# Fitting an antibody to the helices of a pectinesterase inhibitor domain

A tyrosine with a lysine beside it marks a helical face of the target, a pectinesterase inhibitor domain-containing protein from rosids. The binder is an antibody Fv. All structures and outcomes here are computed rather than measured, so real binding may differ.

Target sequence: MATTVLKNATDNLNYIEGLIKQTPDPQQERALADCAELYIPVVKYVLPQAIEALSRGHYGFAKYNIADVGKQADNCEKGFSGSSAKSPLTDRNKLVRNLSDIVVAIINVLVKG

Starting antibody: VH: EVQLVESGGGLIQPGGSLRLSCVVSGFTSSNPMISWIRQAPGKGLEWVSVIYGPDKIHYADSVKGRFTISRDSSQNTLYLQMNSLRAEDTAVYYCARPELKGTAWGQGTLVTVSS VL: DIQMTQSPSPLSASVGDRVTITCQASQDIYNKLNWYQQKPGKAPKLLIHDADSLEAGVPSRFSGSGSGTDFTFTISSLQPEDIATYYCQQDYSRQWTFGGGTKVEIK

Structure prediction before any mutation:
């Protein structure tokens, strides 16, 4: 499941980078660029380290980092609230958030059971 | 094309303070992930600190408590405030950006700490 | 802290030689290893990211391989313009660590 979060975050980053190249509106381009900056450390560092932590049984570290991924998806979405256009990423950010929440819930079951 | 330009280096006495700047251009984000790397003359590369997201910062043990990284998003500028400088802090200081695939680097600014 | 051990430390070779530099990580870093070329007075230039992926514009005589803890950088036929110091760098952690560098000289 955590590898599914990584796949979707990576797909979102690639999609965002594609939209940046196509977007003429400077305000929309800035919001997209800010989202890319939120997803880069998630894809490059946070999720790979959380996945390794899960394999080693370091559930507290993994849970904290995967919950942070959901927060970054929310922060990406919030960055469009000052824009004249709707977020083009709403469904994609919601999916990353929901997948992150599922993984956190699974980890909570593992440590309690 | 993203470009990183460092400035603010110079000659300073031990115990002094200096602030370096890293200006990020060709990039529209307010909160780029940026690292500071240094290289003493004739020596290798040493990571100094990183800022990512709005509030996440890490420092190398060798500079912790003496150096402070910050950003001014309105000017697309990062700062490295260096206090209580020592001779061993003499180096070229680079700002660098981790990218999904690879990295981008500035050209560096020289800091010399000497009596 | 991920230690990067790079060898050889200095290296002398002739134009046309195959040059090999190795880098060993103190833990598994998967393929998250970069190679840099640095000429005197210049910033490091990224040649290879993710162990084996050449940056755009980098000549094909440069290559990288490896995964896990053991990595190799190769110049298939050394040219005079390749005189530089080469560094490996782990990009697995945000706290980057670098190999000690390999100064390549023409004998």
């Amino acid at each position: 499941m955590a590898t599914t979060v990584l796949k979707n975050a990576t797909d979102n980053l690639n999609y965002i980078e594609g939209l940046i190249k196509q977007t003429p509106d400077p305000q929309q381009e800035r919001a997209l660029a800010d989202c890319a900056e939120l997803y880069i450390p998630v894809v490059k560092y946070v999720l790979p380290q959380a996945i390794e932590a899960l394999s080693r049984g370091h559930y507290g570290f993994a849970k904290y980092n995967i919950a942070d991924v959901g927060k970054q998806a929310d922060n990406c979405e919030k960055g469009f609230s000052g824009s004249s256009a709707k977020s083009p990423l709403t469904d994609r950010n919601k999916l990353v958030r929901n997948l992150s929440d599922i993984v956190v819930a699974i980890i909570n079951v593992l440590v309690k059971g | 094309e993203v470009q990183l330009v460092e400035s603010g280096g110079g000659l300073i006495q031990p115990g002094g303070s200096l602030r370096l700047s890293c200006v990020v251009s060709g990039f529209t984000s307010s909160n780029p992930m940026i690292s500071w790397i240094r290289q003493a003359p004739g020596k290798g590369l040493e990571w100094v600190s990183v800022i990512y997201g709005p509030d996440k910062i890490h420092y190398a043990d060798s500079v912790k408590g003496r150096f402070t990284i910050s950003r001014d998003s309105s000017q697309n500028t990062l700062y490295l405030q260096m206090n209580s400088l020592r001779a061993e802090d003499t180096a070229v200081y680079y700002c660098a950006r981790p990218e999904l695939k690879g990295t981008a680097w500035g050209q560096g600014t020289l800091v010399t700490v000497s009596s | 802290d991920i230690q990067m051990t790079q060898s050889p430390s200095p290296l002398s070779a002739s134009v046309g030689d195959r040059v090999t530099i190795t880098c060993q990580a103190s833990q598994d870093i998967y393929n998250k290893l970069n190679w840099y070329q640095q000429k005197p007075g210049k910033a490091p230039k990224l040649l290879i990211h993710d162990a084996d992926s050449l940056e755009a514009g980098v000549p094909s005589r440069f290559s990288g391989s490896g995964s896990g803890t053991d990595f190799t950088f190769t110049i298939s036929s050394l040219q005079p313009e390749d005189i530089a110091t080469y560094y490996c760098q782990q990009d697995y952690s945000r706290q980057w660590t670098f190999g000690g560098g390999t100064k390549v000289e023409i004998k």

Numbering runs sequentially along each chain, without an antibody scheme. Each design is made from the template, meaning the best design so far, and compared with it.

At the start, target Tyr45 lies among heavy-chain Met33 and Pro98 and light-chain Asp91, Arg94 and Trp96. The heavy chain's first binding loop, CDR-H1, runs along target Asp34 and Glu37.

## CDR-H1 and the surroundings of target Tyr45

Q: How should heavy-chain Ser29Trp rank against the template?

A: Below it in predicted binding. Tryptophan keeps serine's packing against target Ala33 and Glu37 but loses its hydrogen bond to Asp34, a likely cause of the drop. Heavy-chain Phe27 also shifts from target Glu37 to Ala33.

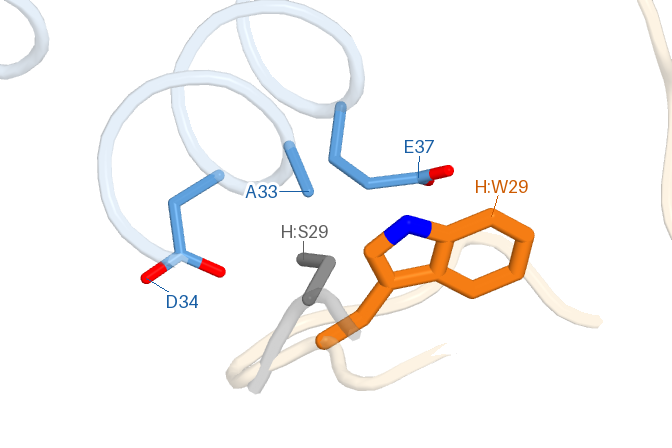
Heavy-chain Ser29Trp, with the old side chain gray, the new one orange, and target Ala33, Asp34 and Glu37 blue. Only one of the repeated predictions is pictured each time, with dashes for its possible hydrogen bonds; some don't hold up in repeat predictions, and the text doesn't count them.

Q: Are light-chain Tyr30Trp, Asp91Phe, Tyr92Gly and Arg94Tyr together good or bad for binding?

A: Very bad, the prediction says. In the template, light-chain Asp91 forms a salt bridge with target Lys44 and a hydrogen bond with Tyr45, and phenylalanine's side chain can make neither. Glycine also removes the ring resting on target Gln49. These are only suspects, since the design cannot be placed reliably.

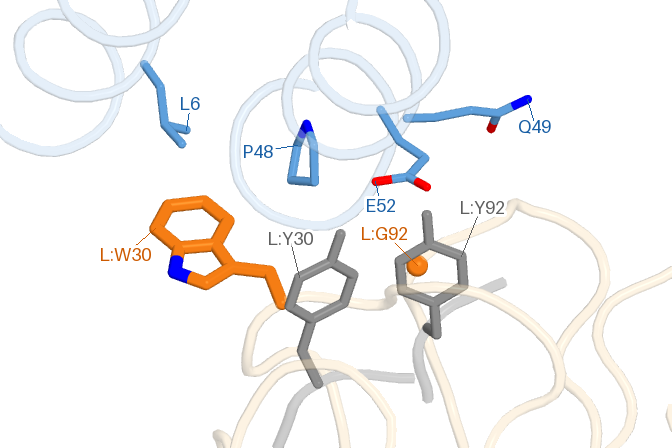
Light-chain Tyr30Trp and Tyr92Gly, with target Pro48, Gln49 and Glu52.

Q: Which way does binding move with heavy-chain Met33Phe, Glu99Gly and Leu100Ile plus light-chain Arg94Pro?

A: It is expected to stay flat, and the template is kept. Phenylalanine adds contact with target Ile40, and proline preserves packing against Tyr45. However, isoleucine misses target Val43, glycine loses a backbone hydrogen bond to Lys44, and heavy-chain Pro98 slips off target Tyr45. Gains and losses may cancel.

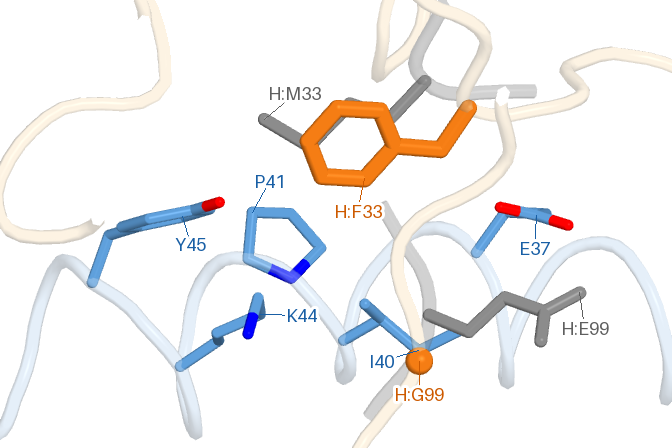
Heavy-chain Met33Phe and Glu99Gly, with target Ile40, Lys44 and Tyr45.

Q: Do heavy-chain Thr28Ala, Pro32Tyr and Leu100Gly with light-chain Trp96Phe strengthen the antibody's hold?

A: No, predicted binding gets far weaker. Glycine removes the leucine side chain that covers target Leu13 and Val43, and phenylalanine lacks the ring NH that tryptophan offers target Tyr45. No dependable complex emerges, and no single mutation can be blamed.

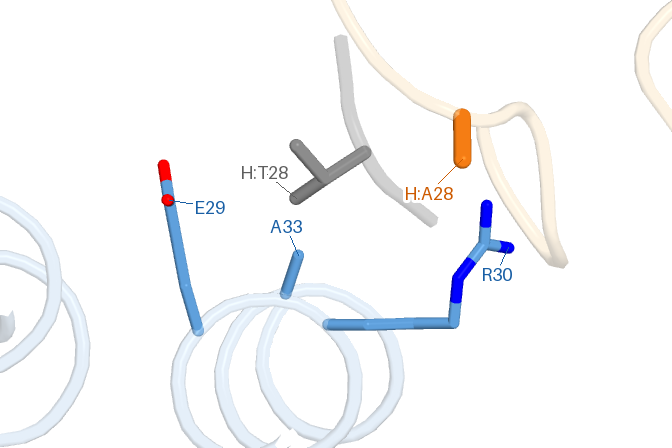
Heavy-chain Thr28Ala laid onto the template's pose, with target Glu29, Arg30 and Ala33.

Q: Does heavy-chain Ser29Tyr weaken the interaction?

A: Yes, the modelled interaction weakens. Like tryptophan, tyrosine lies against target Ala33 and Glu37 without bonding to Asp34, and heavy-chain Phe27 again leaves target Glu37. A hydroxyl at the far end of a ring apparently cannot replace one close to the backbone.

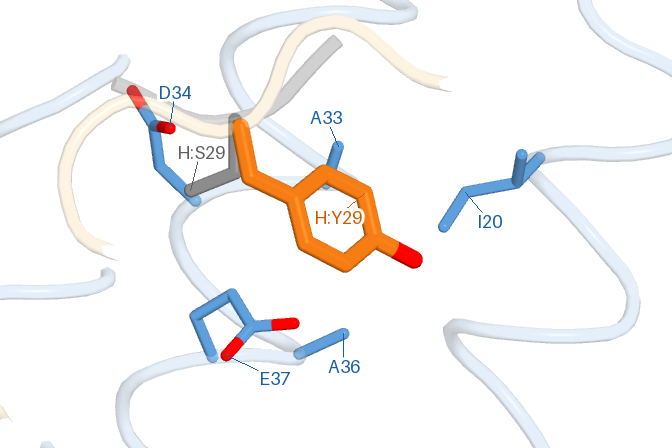
Heavy-chain Ser29Tyr, with target Ala33, Asp34 and Glu37.

Q: Does heavy-chain Asn31Tyr tend to improve or spoil binding?

A: It improves predicted binding, and this design becomes the template. Asparagine only grazes target Asp34 and Glu37, whereas tyrosine packs against both and reaches Leu38. The ring probably fills unused space, and here it displaces no hydrogen bond to the target.

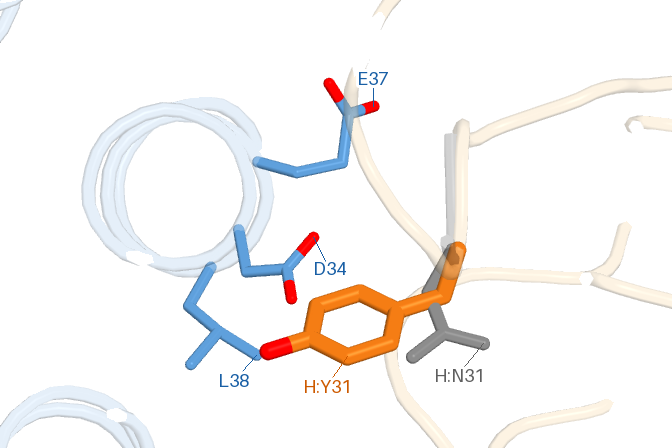
Heavy-chain Asn31Tyr, with target Asp34, Glu37 and Leu38.

## Around target Asp34 and Gln49

Q: Where does heavy-chain Ser30Asn with Met33Glu rank against the template?

A: Far below it, as computed. Asparagine still hydrogen-bonds to target Asp34, though no longer to Arg30. Glutamate loses methionine's packing against target Pro41 and Tyr45, and heavy-chain Tyr31 and Tyr52 lose packing too, despite a new salt bridge from light-chain Asp28 to target Arg56. A charge on a nonpolar patch is plausibly the trouble, but neither mutation is tested alone.

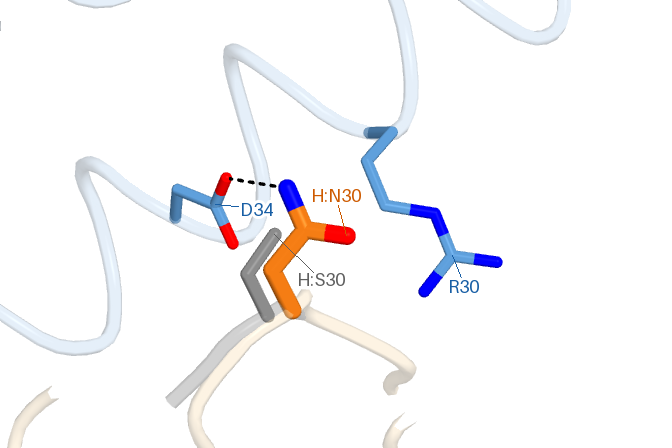
Heavy-chain Ser30Asn, with target Arg30 and Asp34.

Q: Is heavy-chain Leu100Thr with light-chain Tyr92Phe good or bad for binding?

A: Neither, by prediction, so the template stands. The smaller threonine gives up close packing against target Leu13 and Val43. Phenylalanine loses a backbone hydrogen bond to target Gln49 but spreads onto Pro48 and Glu52, which may compensate.

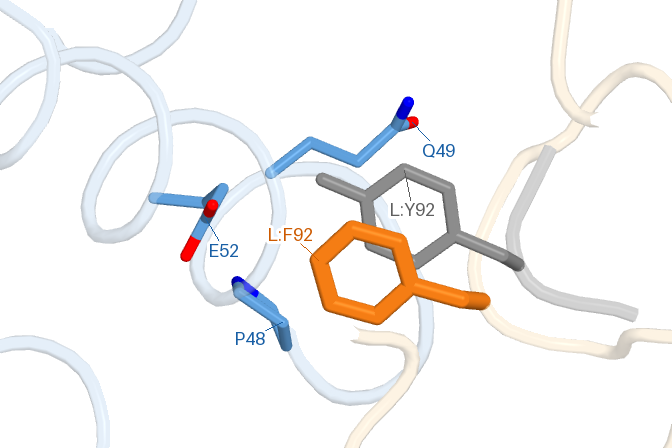
Light-chain Tyr92Phe, with target Pro48, Gln49 and Glu52.

Q: In which direction do heavy-chain Ser29Arg, Ser30Ala, Arg97Asp and Gly102Lys move binding?

A: Steeply downward, in the prediction. The new geometry is too uncertain to read, so only the old contacts offer clues. Both serines lose hydroxyls that bond to target Asp34, and aspartate replaces an arginine paired with target Glu37, possibly turning attraction into repulsion.

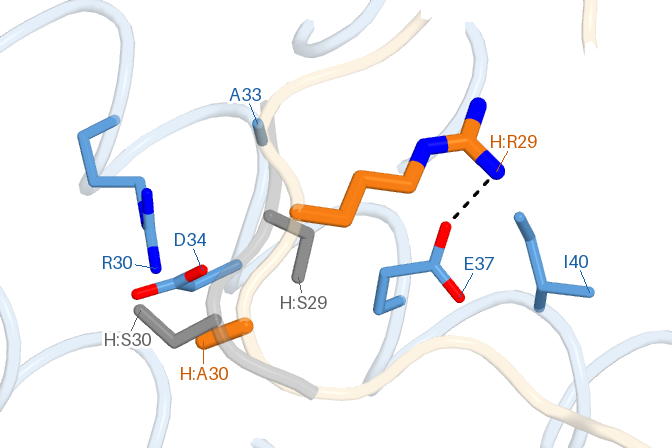
Heavy-chain Ser29Arg and Ser30Ala, with target Arg30, Asp34 and Glu37.

Q: Do heavy-chain Ser30Arg and Glu99Arg strengthen the hold on the target?

A: Yes, binding is expected to strengthen, and both enter the template. At heavy-chain position 30, a salt bridge to target Asp34 replaces serine's side-chain hydrogen bonds, although the like charge of target Arg30 is close. Heavy-chain position 99 keeps its backbone bond to target Lys44. Added positive charge may suit this acid-rich face, though the two contributions cannot be separated.

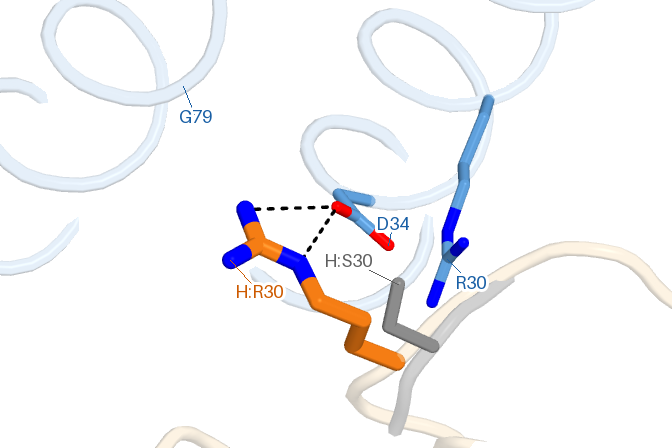
Heavy-chain Ser30Arg, with target Arg30, Asp34 and Gly79.

## From target Glu52 across to the heavy chain

Q: Does light-chain Tyr30Phe weaken the interaction?

A: No, the computed interaction is essentially unaffected, and the template keeps tyrosine. That residue merely brushes target Glu52, and phenylalanine makes no lasting contact, so the hydroxyl seems to matter little.

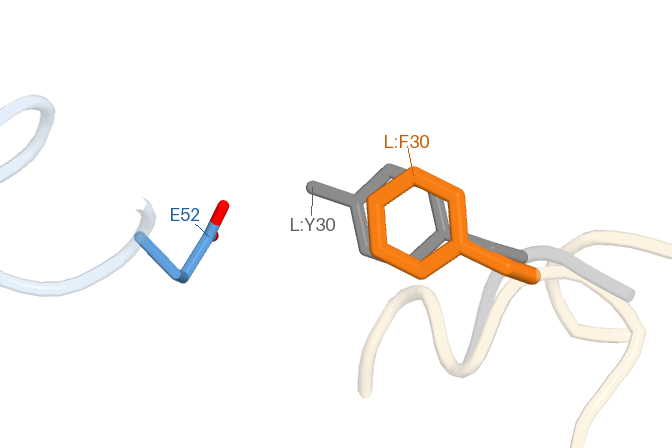
Light-chain Tyr30Phe, with target Glu52.

Q: Would light-chain Tyr92Arg and Arg94Ile improve or spoil binding?

A: They are predicted to improve it and are carried forward. Where tyrosine leans on target Gln49, the new arginine packs against Pro48 and makes a backbone hydrogen bond to Gln49. Isoleucine loses a hydrogen bond to target Gln49 but stays against Tyr45, suggesting that a nonpolar side chain suffices there. Heavy-chain Ser29 loses contact with target Glu37. These exchanges do not clearly explain the gain.

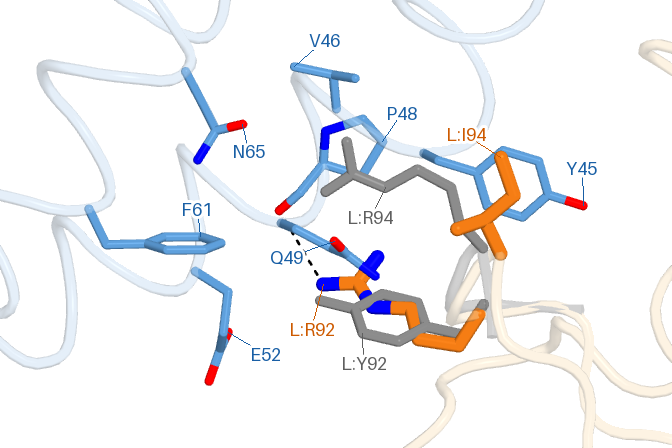
Light-chain Tyr92Arg and Arg94Ile, with target Tyr45, Pro48 and Gln49.

Q: How should heavy-chain Pro32Ser and Pro98Val with light-chain Lys32Leu and Ser93Arg rank against the template?

A: Above it in modelled binding, so all four are kept. Glancing contacts become closer ones: serine meets target Glu37, valine packs against Lys44 and Tyr45, and arginine lies along Gln49 and forms a salt bridge with Glu52. Light-chain position 32 stays off the target. Heavy-chain Leu100 gains contact with target Ile40 and Lys44, while heavy-chain Arg30 moves clear of target Arg30 and CDR-H1 loses backbone hydrogen bonds. Removing the prolines may let the loops settle, but the credit belongs to the set.

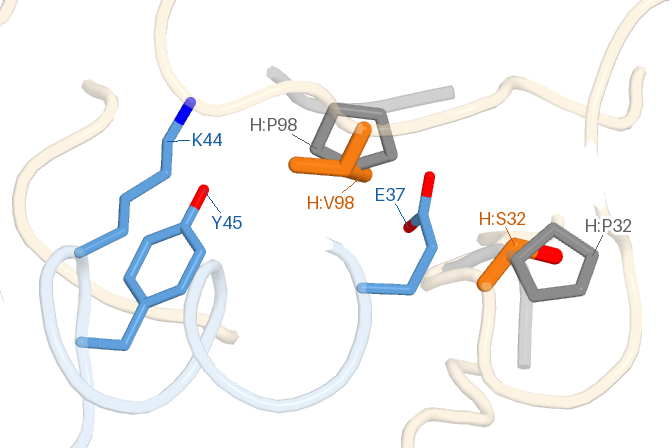
Heavy-chain Pro98Val and Pro32Ser, with target Glu37, Lys44 and Tyr45.

Q: Are light-chain Asp91Tyr and Arg92Asn good or bad for binding?

A: Very bad for predicted binding. In the template, light-chain Asp91 holds target Lys44 and Tyr45, and light-chain Arg92 now pairs with target Glu52. With both charges gone, the antibody sits differently, and the new residues meet target Gln27 and Arg30. The lost salt bridges probably help set its orientation.

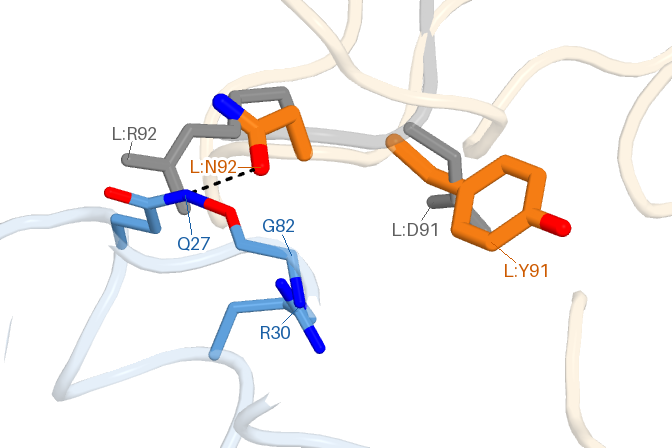
Light-chain Asp91Tyr and Arg92Asn, with the template laid onto the new pose beside target Gln27 and Arg30.

Q: Which way does binding move with heavy-chain Tyr31Glu and Tyr52Lys?

A: Far downward, as modelled. Lysine keeps contact with target Pro41 and adds a salt bridge to Asp68, and heavy-chain Ser32 gains a hydrogen bond to target Glu37. Glutamate, however, loses the ring's packing against target Glu37 and puts a negative charge beside Asp34. That repulsion may outweigh the new bonds, although the lysine could share the blame.

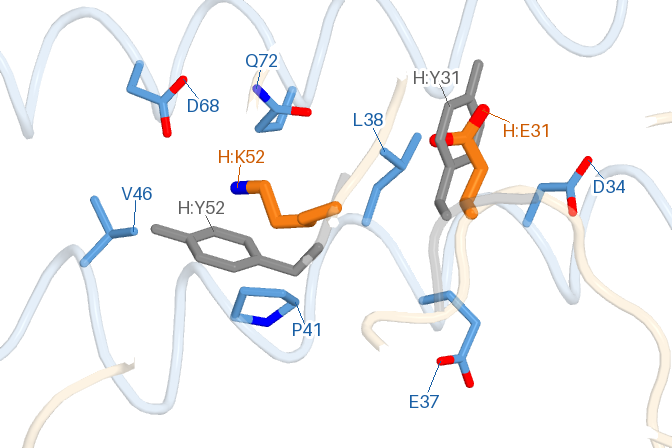
Heavy-chain Tyr31Glu and Tyr52Lys, with target Asp34, Glu37, Pro41 and Asp68.

## The whole interface

The best design carries heavy-chain Ser30Arg, Asn31Tyr, Pro32Ser, Pro98Val and Glu99Arg with light-chain Lys32Leu, Tyr92Arg, Ser93Arg and Arg94Ile. It is predicted to bind far better than the start, and its interface is modelled with confidence.

Final antibody: VH: EVQLVESGGGLIQPGGSLRLSCVVSGFTSRYSMISWIRQAPGKGLEWVSVIYGPDKIHYADSVKGRFTISRDSSQNTLYLQMNSLRAEDTAVYYCARVRLKGTAWGQGTLVTVSS VL: DIQMTQSPSPLSASVGDRVTITCQASQDIYNLLNWYQQKPGKAPKLLIHDADSLEAGVPSRFSGSGSGTDFTFTISSLQPEDIATYYCQQDRRIQWTFGGGTKVEIK

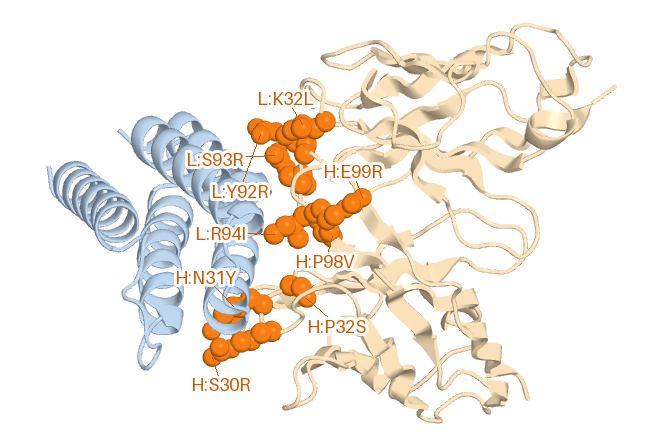
The final complex, with the target pale blue, the antibody pale orange and the side chains that differ from the start as orange spheres.

The predictions favor positive side chains facing the target's acids: heavy-chain Arg30, Arg97 and Lys56 opposite Asp34, Glu37 and Asp68 respectively, and light-chain Arg92 and Arg93 opposite Glu52. Around target Lys44 and Tyr45, they favor polar bonds from light-chain Asp91 and Trp96, flanked by nonpolar heavy-chain Met33 and Val98 and light-chain Ile94. Heavy-chain Leu100 covers the adjoining hydrophobic patch, though designs with isoleucine or threonine there hold level. Tyrosine at heavy-chain position 31 is the only gain traced to a single mutation.

The predictions disfavor large rings at heavy-chain position 29. Less certainly, because these mutations come in groups, they also disfavor acids at heavy-chain positions 31, 33 and 97, glycine at heavy-chain position 100, and an aromatic residue in place of light-chain Asp91.